# A minibinder against a peptidase M15A domain

The binder covers a target surface made of a glycine-rich loop, a nearby histidine-bearing segment and an exposed strand ending in tryptophan. The target is a peptidase M15A C-terminal domain-containing protein, and the binder has 64 residues. Every structure and binding effect described here is computed, not measured.

Target sequence: MPHKISQHFHRIEFACNCGCGFDTVDVDTLAILEAARTHFGRPVVVNSGCRCPEYTAKVGGAPNSQHTLGRAADIRVQGVEPDEVYDWLAANFPATSLGRYQTFTHVDTRTHGPARW

Starting binder: SIKRLEREVFRRLRRKFGNKVGSVRLSFFSPNPIAVTLEASSKDGNIPEMIVDEAFDLIDLLRQ

At the start, the binder's second strand pairs with the target backbone at Pro114 and Arg116. Its second helix runs from target Gly60, past Ser65 and Trp117, to His112. Substitutions always refer to the binder, and each variant is built on and compared with the template, the best design so far.

## The second helix and its neighbouring strand

Does p.Glu49Asp strengthen the binder's hold on the target?

Result: No, predicted binding gets weaker. Binder Glu49, in the second helix, lies against target Ala62, Ser65 and Trp117 and hydrogen-bonds to Ser65. Aspartate keeps the charge but is one carbon shorter, so reach may matter, although the variant cannot be placed reliably enough to tell.

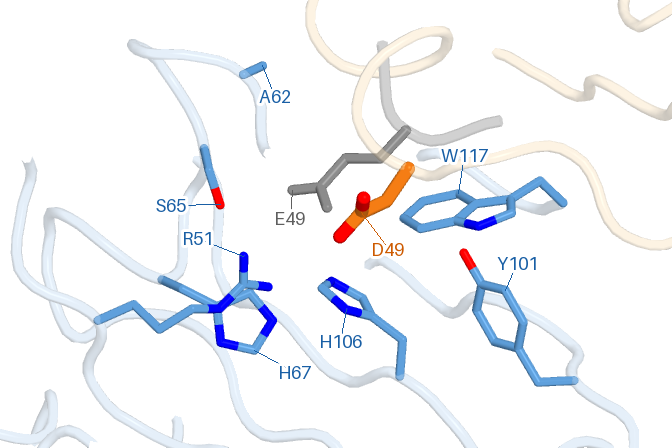
Close-up of p.Glu49Asp near target Ala62, Ser65 and Trp117, with the old side chain gray, the new one orange and target residues blue. In every panel, a dashed line is a polar contact in that particular model; the text follows the consensus of the predictions, so the two can differ.

What happens to affinity when p.Val36Asp/p.Asn46Gly is introduced?

Result: Predicted affinity falls sharply. Binder Val36 pairs its backbone with target Pro114 and Arg116, while Asn46 hydrogen-bonds to the backbone of target Val59 and Gly60. Aspartate is a poor strand former and glycine removes the bonding side chain. Either could be responsible, and the variant's position is uncertain.

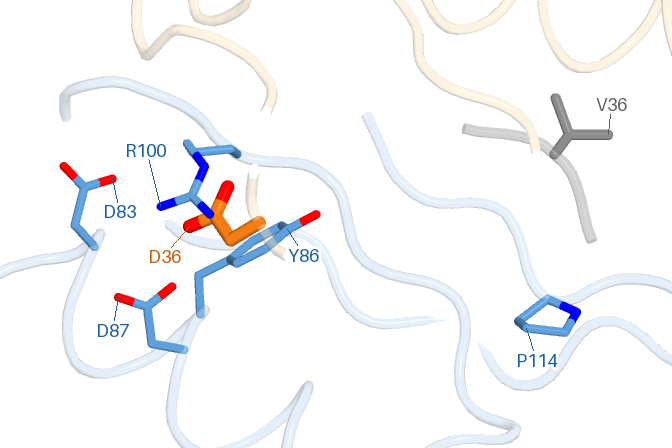
The p.Val36Asp substitution, laid onto the earlier design's pose, with target Tyr86, Arg100 and Pro114.

Up, down or flat: binding after p.Glu49Lys/p.Phe56Trp?

Result: Far down, in the prediction. Lysine reverses the charge beside target Ser65, and tryptophan enlarges a ring that rests against target His112, Gly113 and Ala115. No dependable arrangement emerges, and the two effects cannot be separated here.

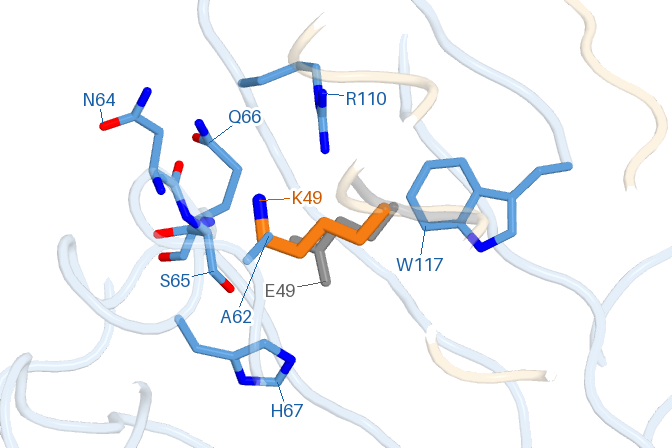
The p.Glu49Lys substitution, laid onto the earlier design's pose, with target Ser65, Arg110 and Trp117.

Should I expect p.Glu49Thr to boost binding?

Result: No, expect a decline. Threonine still meets target Trp117 but loses Ala62 and the hydrogen bond to Ser65, probably because it is too short. Nearby contacts shift too: binder Asn46 trades target Gly60 for Tyr101, Ile47 gains backbone bonds to target Tyr101 and Trp117, and Leu38 leaves that tryptophan.

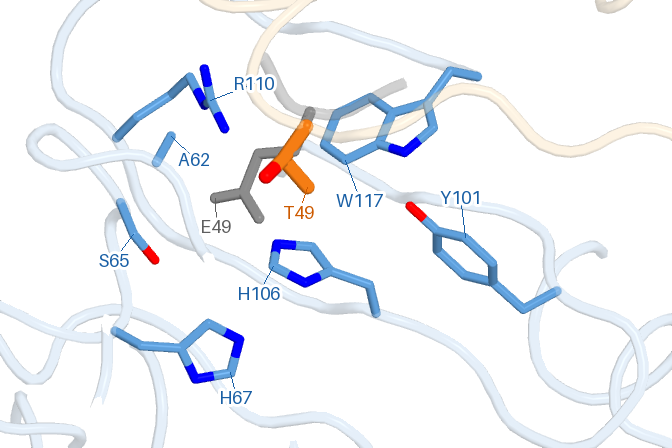
Close-up of p.Glu49Thr with target Ala62, Ser65, Tyr101 and Trp117.

True or false: with p.Asp44Trp/p.Val52Tyr, the binder no longer binds as well as the template.

Result: True, it is predicted to bind much less well. Binder Asp44, in a loop, only grazes target Tyr101 and Gln102, whereas helical Val52 nestles against target Ala115 and Trp117. Tyrosine may be too bulky for that space, but the model is unreliable and the new tryptophan could also contribute.

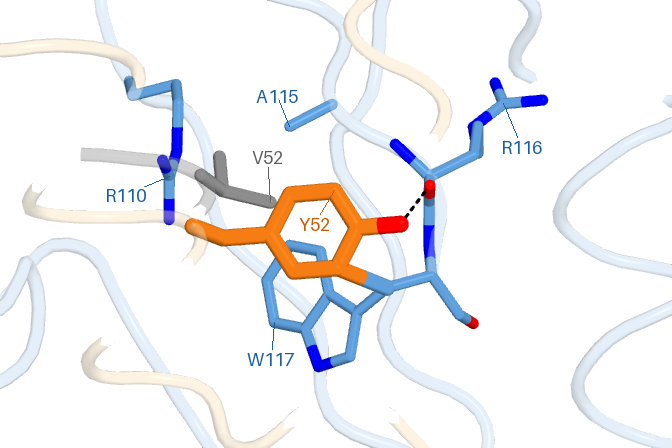
Close-up of p.Val52Tyr with target Arg110, Ala115 and Trp117.

## The helix face opposite target Ala62 and Ser65

Should I prioritize p.Met50Glu when choosing binders to make?

Result: Yes, predicted binding rises, and this variant becomes the template. Binder Met50 rests against target Ala62, while the glutamate merely brushes Gly60 and Ala62. Binder Asn46 gains contact with target Tyr101, and Ile47 gains backbone bonds to target Tyr101 and Trp117. Similar shifts accompany the weaker p.Glu49Thr, so contacts alone do not explain the gain.

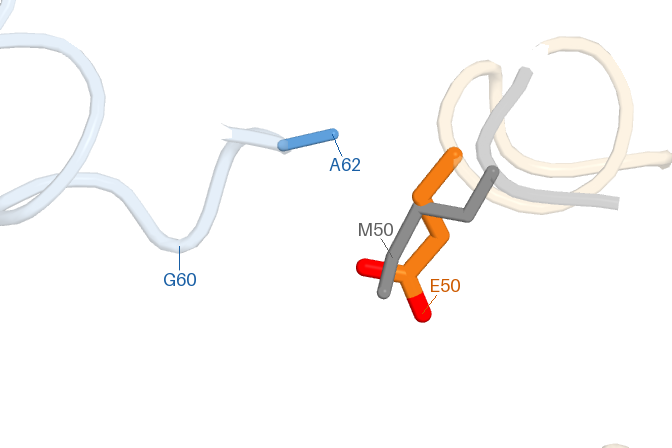
Close-up of p.Met50Glu with target Gly60 and Ala62.

Does p.Glu49Tyr/p.Glu50Gln strengthen the hold on the target?

Result: No, computed binding gets much weaker. In this template, binder Glu49 hydrogen-bonds to target Ser65 and the Gln66 backbone, despite sitting near the like-charged Asp108. Glu50 has little contact to lose, which makes the bulky tyrosine the likelier cause, though the variant has no trustworthy placement.

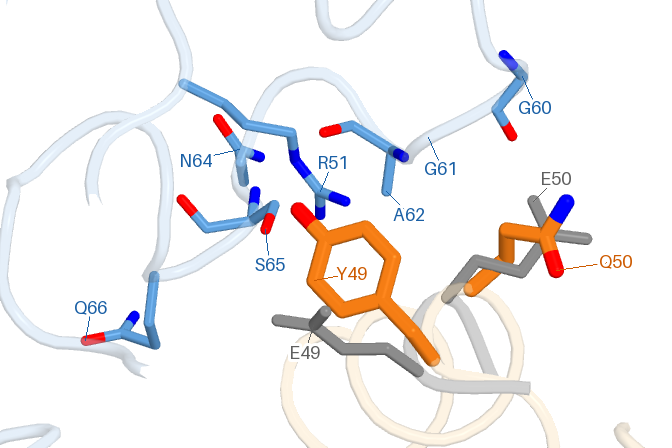
The p.Glu49Tyr/p.Glu50Gln substitutions, laid onto the earlier design's pose, with target Gly60, Ala62, Ser65 and Gln66.

What happens to affinity with p.Glu49Lys alone?

Result: Predicted affinity falls steeply, and the binding geometry is uncertain. Lysine might seem to suit target Asp108, but it cannot accept hydrogen bonds as glutamate does from Ser65. Target Arg51 and Arg110 may also make a positive charge unwelcome in this region.

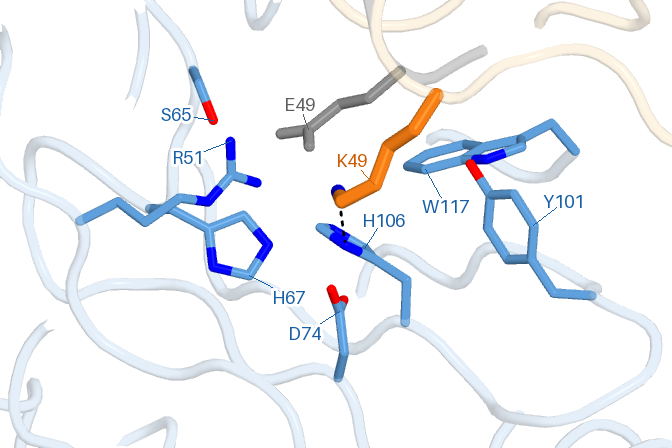
Close-up of p.Glu49Lys with target Arg51, Ser65, His67 and Asp74.

## The rims of the interface

Up, down or flat: binding after p.Pro33Arg/p.Gly45Glu?

Result: Strongly up, by prediction, and both substitutions enter the template. Binder Pro33, on the second strand, only skims target Gly113, whereas arginine hydrogen-bonds to its backbone. Loop position 45 has no lasting target contact before or after, and binder Glu49 loses its bond to target Gln66. The new bond is a plausible contributor, but neither substitution is tested alone.

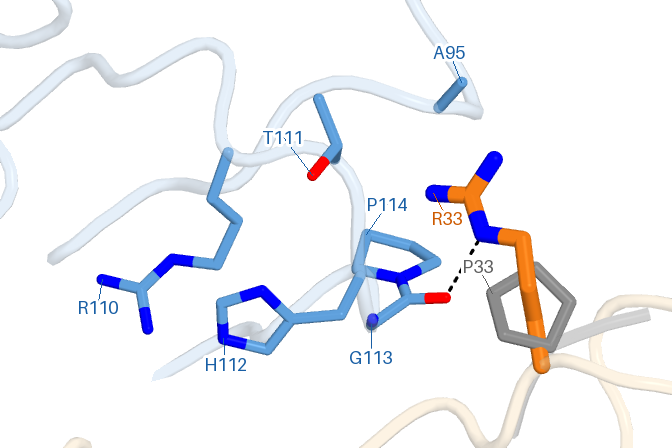
Close-up of p.Pro33Arg with target His112, Gly113 and Pro114.

Should I expect p.Asn46His/p.Glu50Met to boost binding?

Result: Yes, a boost is predicted, and this becomes the template. Binder Asn46 contacts target Tyr101 and the Arg100 backbone, while histidine instead lies over Val59, Gly60 and Gly61. The restored methionine covers target Gly61 and Ala62. Binder Leu38 regains target Trp117, and Glu45 takes over from Ile47 in bonding to target Tyr101.

Glycines leave the backbone exposed, so a flat ring and a flexible nonpolar chain may cover this loop well. Since methionine earlier does worse than glutamate, its value may depend on its neighbours.

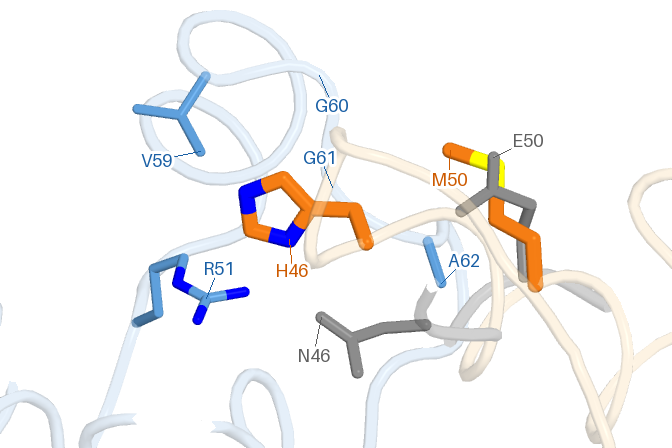
The p.Asn46His/p.Glu50Met substitutions, with the old binder laid onto the new pose, beside target Val59, Gly60, Gly61 and Ala62.

True or false: with p.Arg33Ser, the binder no longer binds as well as the template.

Result: False, it is predicted to bind about as well, and the template keeps Arg33. Serine also hydrogen-bonds to the backbone of target Gly113, suggesting that arginine's length and charge are dispensable.

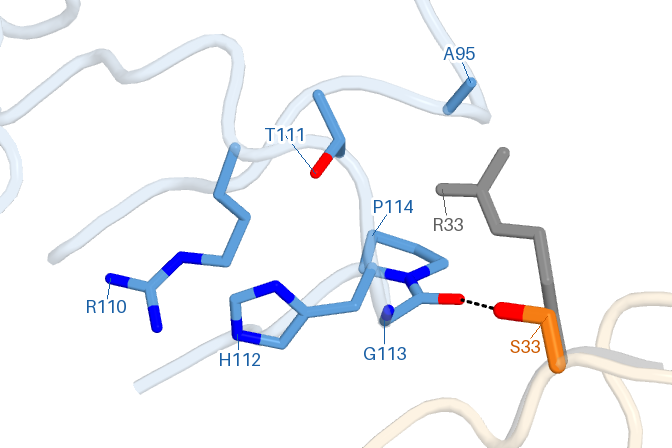
Close-up of p.Arg33Ser with target His112, Gly113 and Pro114.

## Around target Ala115 and Trp117

Should I prioritize p.Leu38Arg/p.Phe56Gln?

Result: No, predicted binding falls a long way. Binder strand position 38 keeps its backbone pairing with target Arg116 but loses Trp117. Glutamine at 56 hydrogen-bonds to target Arg110 and His112, giving up the phenyl ring's contact with Gly113 and Ala115. The new polar bonds apparently do not repay the lost nonpolar cover.

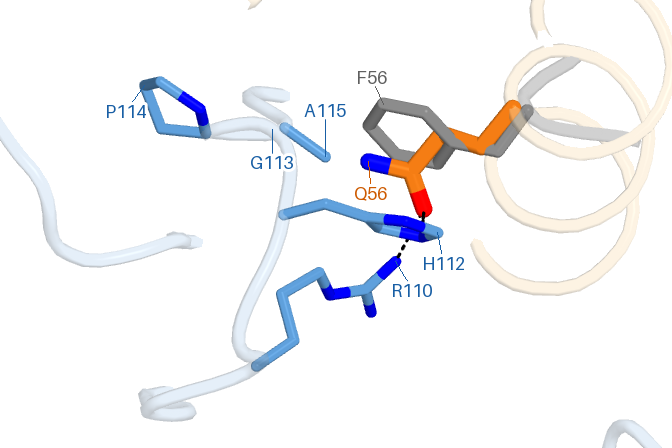
Close-up of p.Phe56Gln with target Arg110, His112, Gly113 and Ala115.

Does p.Val36Trp/p.Glu49Gln strengthen the hold on the target?

Result: No, modelled binding gets far weaker. Tryptophan preserves the strand pairing and adds contact with target Ala115. Glutamine leaves target Ser65 and hydrogen-bonds to His67, Asp74 and His106, while binder Leu38 loses target Trp117. Crowding by the ring or loss of the negative charge could be responsible, and the added bonds do not make up for it.

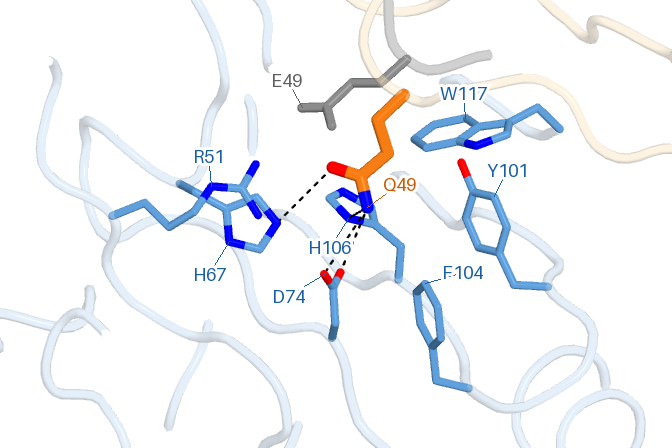
Close-up of p.Glu49Gln with target His67, Asp74, Tyr101 and His106.

What happens to affinity with p.Leu38Ala/p.Glu49Arg?

Result: Predicted affinity falls. Alanine keeps the backbone pairing with target Arg116 but no longer reaches Trp117. Arginine touches that tryptophan, yet loses the bond to target Ser65 and brings a like charge near Arg51. Both changes plausibly carry a cost.

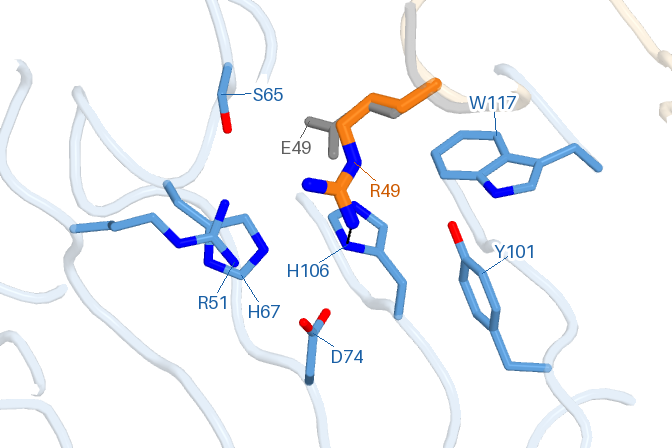
Close-up of p.Glu49Arg with target Arg51, Ser65 and Trp117.

## The strand beside target Gly113 and Pro114

Up, down or flat: binding after p.Arg33Tyr/p.Ala35Ile?

Result: Predicted binding is far down. Tyrosine loses the hydrogen bond to target Gly113 that arginine and serine both make, and only grazes it and Thr111. Isoleucine meets target Pro114 just as alanine does, adding bulk without a new partner. Either change might cause the drop.

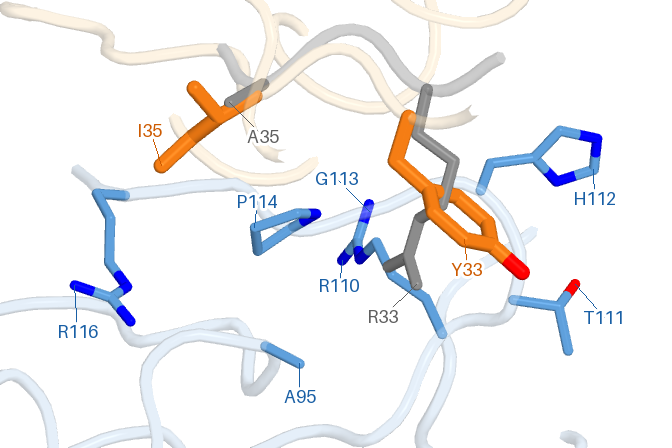
Close-up of p.Arg33Tyr/p.Ala35Ile with target Thr111, Gly113 and Pro114.

Should I expect p.Ile34Leu to boost binding?

Result: No, expect essentially no change, and the template stays. Both side chains have only marginal contact with target Gly113 and Pro114, so this conservative swap probably has little to disturb. Binder Arg33 gains some contact with target Gly113, to no evident benefit.

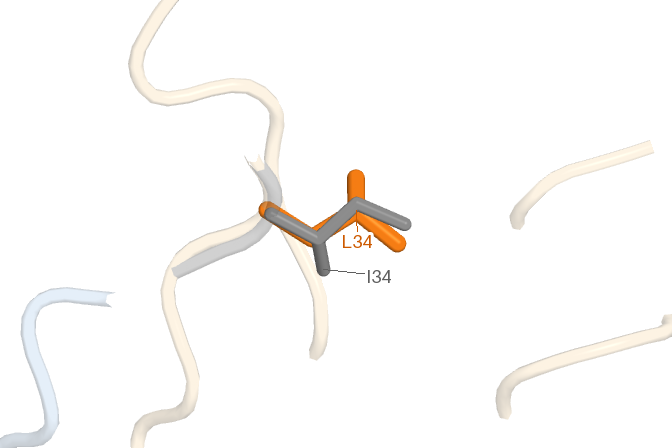
Close-up of p.Ile34Leu, with no target residue close enough to be drawn.

## Along the second helix

True or false: with p.His46Ser/p.Glu49Val, the binder no longer binds as well as the template.

Result: True, it is predicted to bind less well. Serine hydrogen-bonds to the target Gly60 backbone but covers less of the loop than histidine, and binder Met50 loses target Gly61. Valine keeps contact with target Ala62 and Trp117 but cannot bond to Ser65. These losses probably outweigh the new bond.

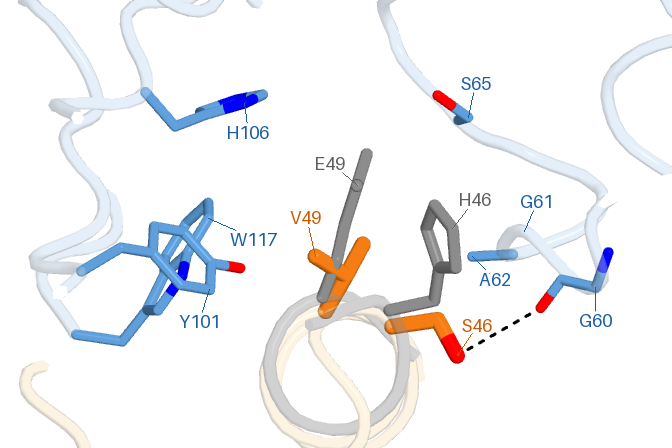
Close-up of p.His46Ser/p.Glu49Val with target Gly60, Gly61, Ser65 and Trp117.

Should I prioritize p.Glu49Asp/p.Phe56Tyr?

Result: No, predicted binding falls. Aspartate keeps the bond to target Ser65 and adds a salt bridge to Arg110, but loses Trp117. Tyrosine bonds to the target Pro114 backbone and loses Ala115. Both trade nonpolar contact for polar contact, and the earlier decline with p.Glu49Asp alone suggests that the shorter acid contributes.

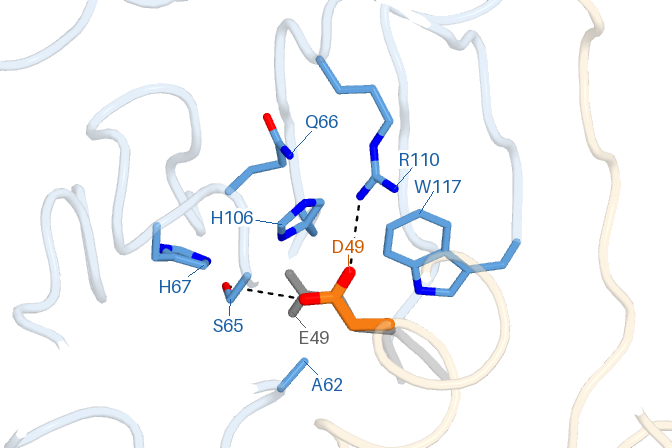
Close-up of p.Glu49Asp with target Ser65, Arg110 and Trp117.

## The whole interface

The best design overall carries p.Pro33Arg/p.Gly45Glu/p.Asn46His, with position 50 back at methionine. It is predicted to bind far better than the starting design, and its interface is modelled with confidence.

Final binder: SIKRLEREVFRRLRRKFGNKVGSVRLSFFSPNRIAVTLEASSKDEHIPEMIVDEAFDLIDLLRQ

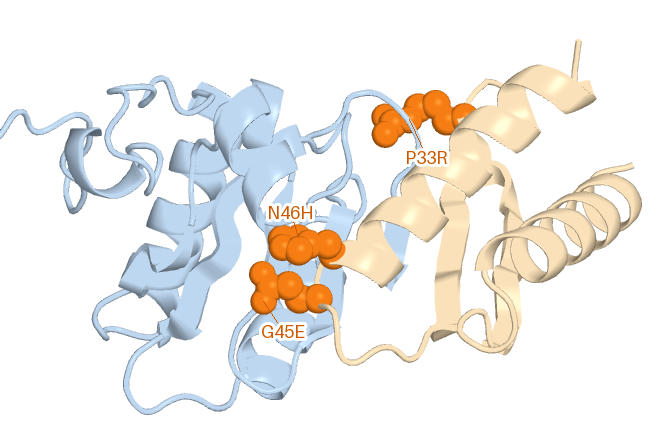
The final complex, with the target pale blue, the binder pale orange and side chains that differ from the start shown as orange spheres.

## What this target wants from a binder

The predictions favor a binder strand that pairs with target Pro114 and Arg116 through Val36 and Leu38, with a small Ala35 against target Pro114. At binder position 33, arginine and serine both supply a hydrogen bond to target Gly113.

On the helix, the clearest preference is for binder Glu49, which both bonds to target Ser65 and lies against Trp117. Every variant replacing it fares worse, including the single changes to aspartate, threonine and lysine.

Around it, the favored design covers target Trp117 and Ala115 with the nonpolar binder residues Leu38, Pro48, Val52 and Phe56, and the target's glycine-rich loop with binder His46 and Met50. Support for those side chains comes mainly from contacts and paired substitutions. Binder Glu45 lies against target Tyr101 and Phe104, while binder Phe29 against target Pro94, Ala95 and Pro114, and the salt bridge from binder Asp53 to target Arg110, remain untested.

The predictions argue against a positive charge or a shorter side chain at binder position 49. More tentatively, they argue against extra bulk at 35, 36 and 52, and against trading nonpolar cover at 38 and 56 for polar groups.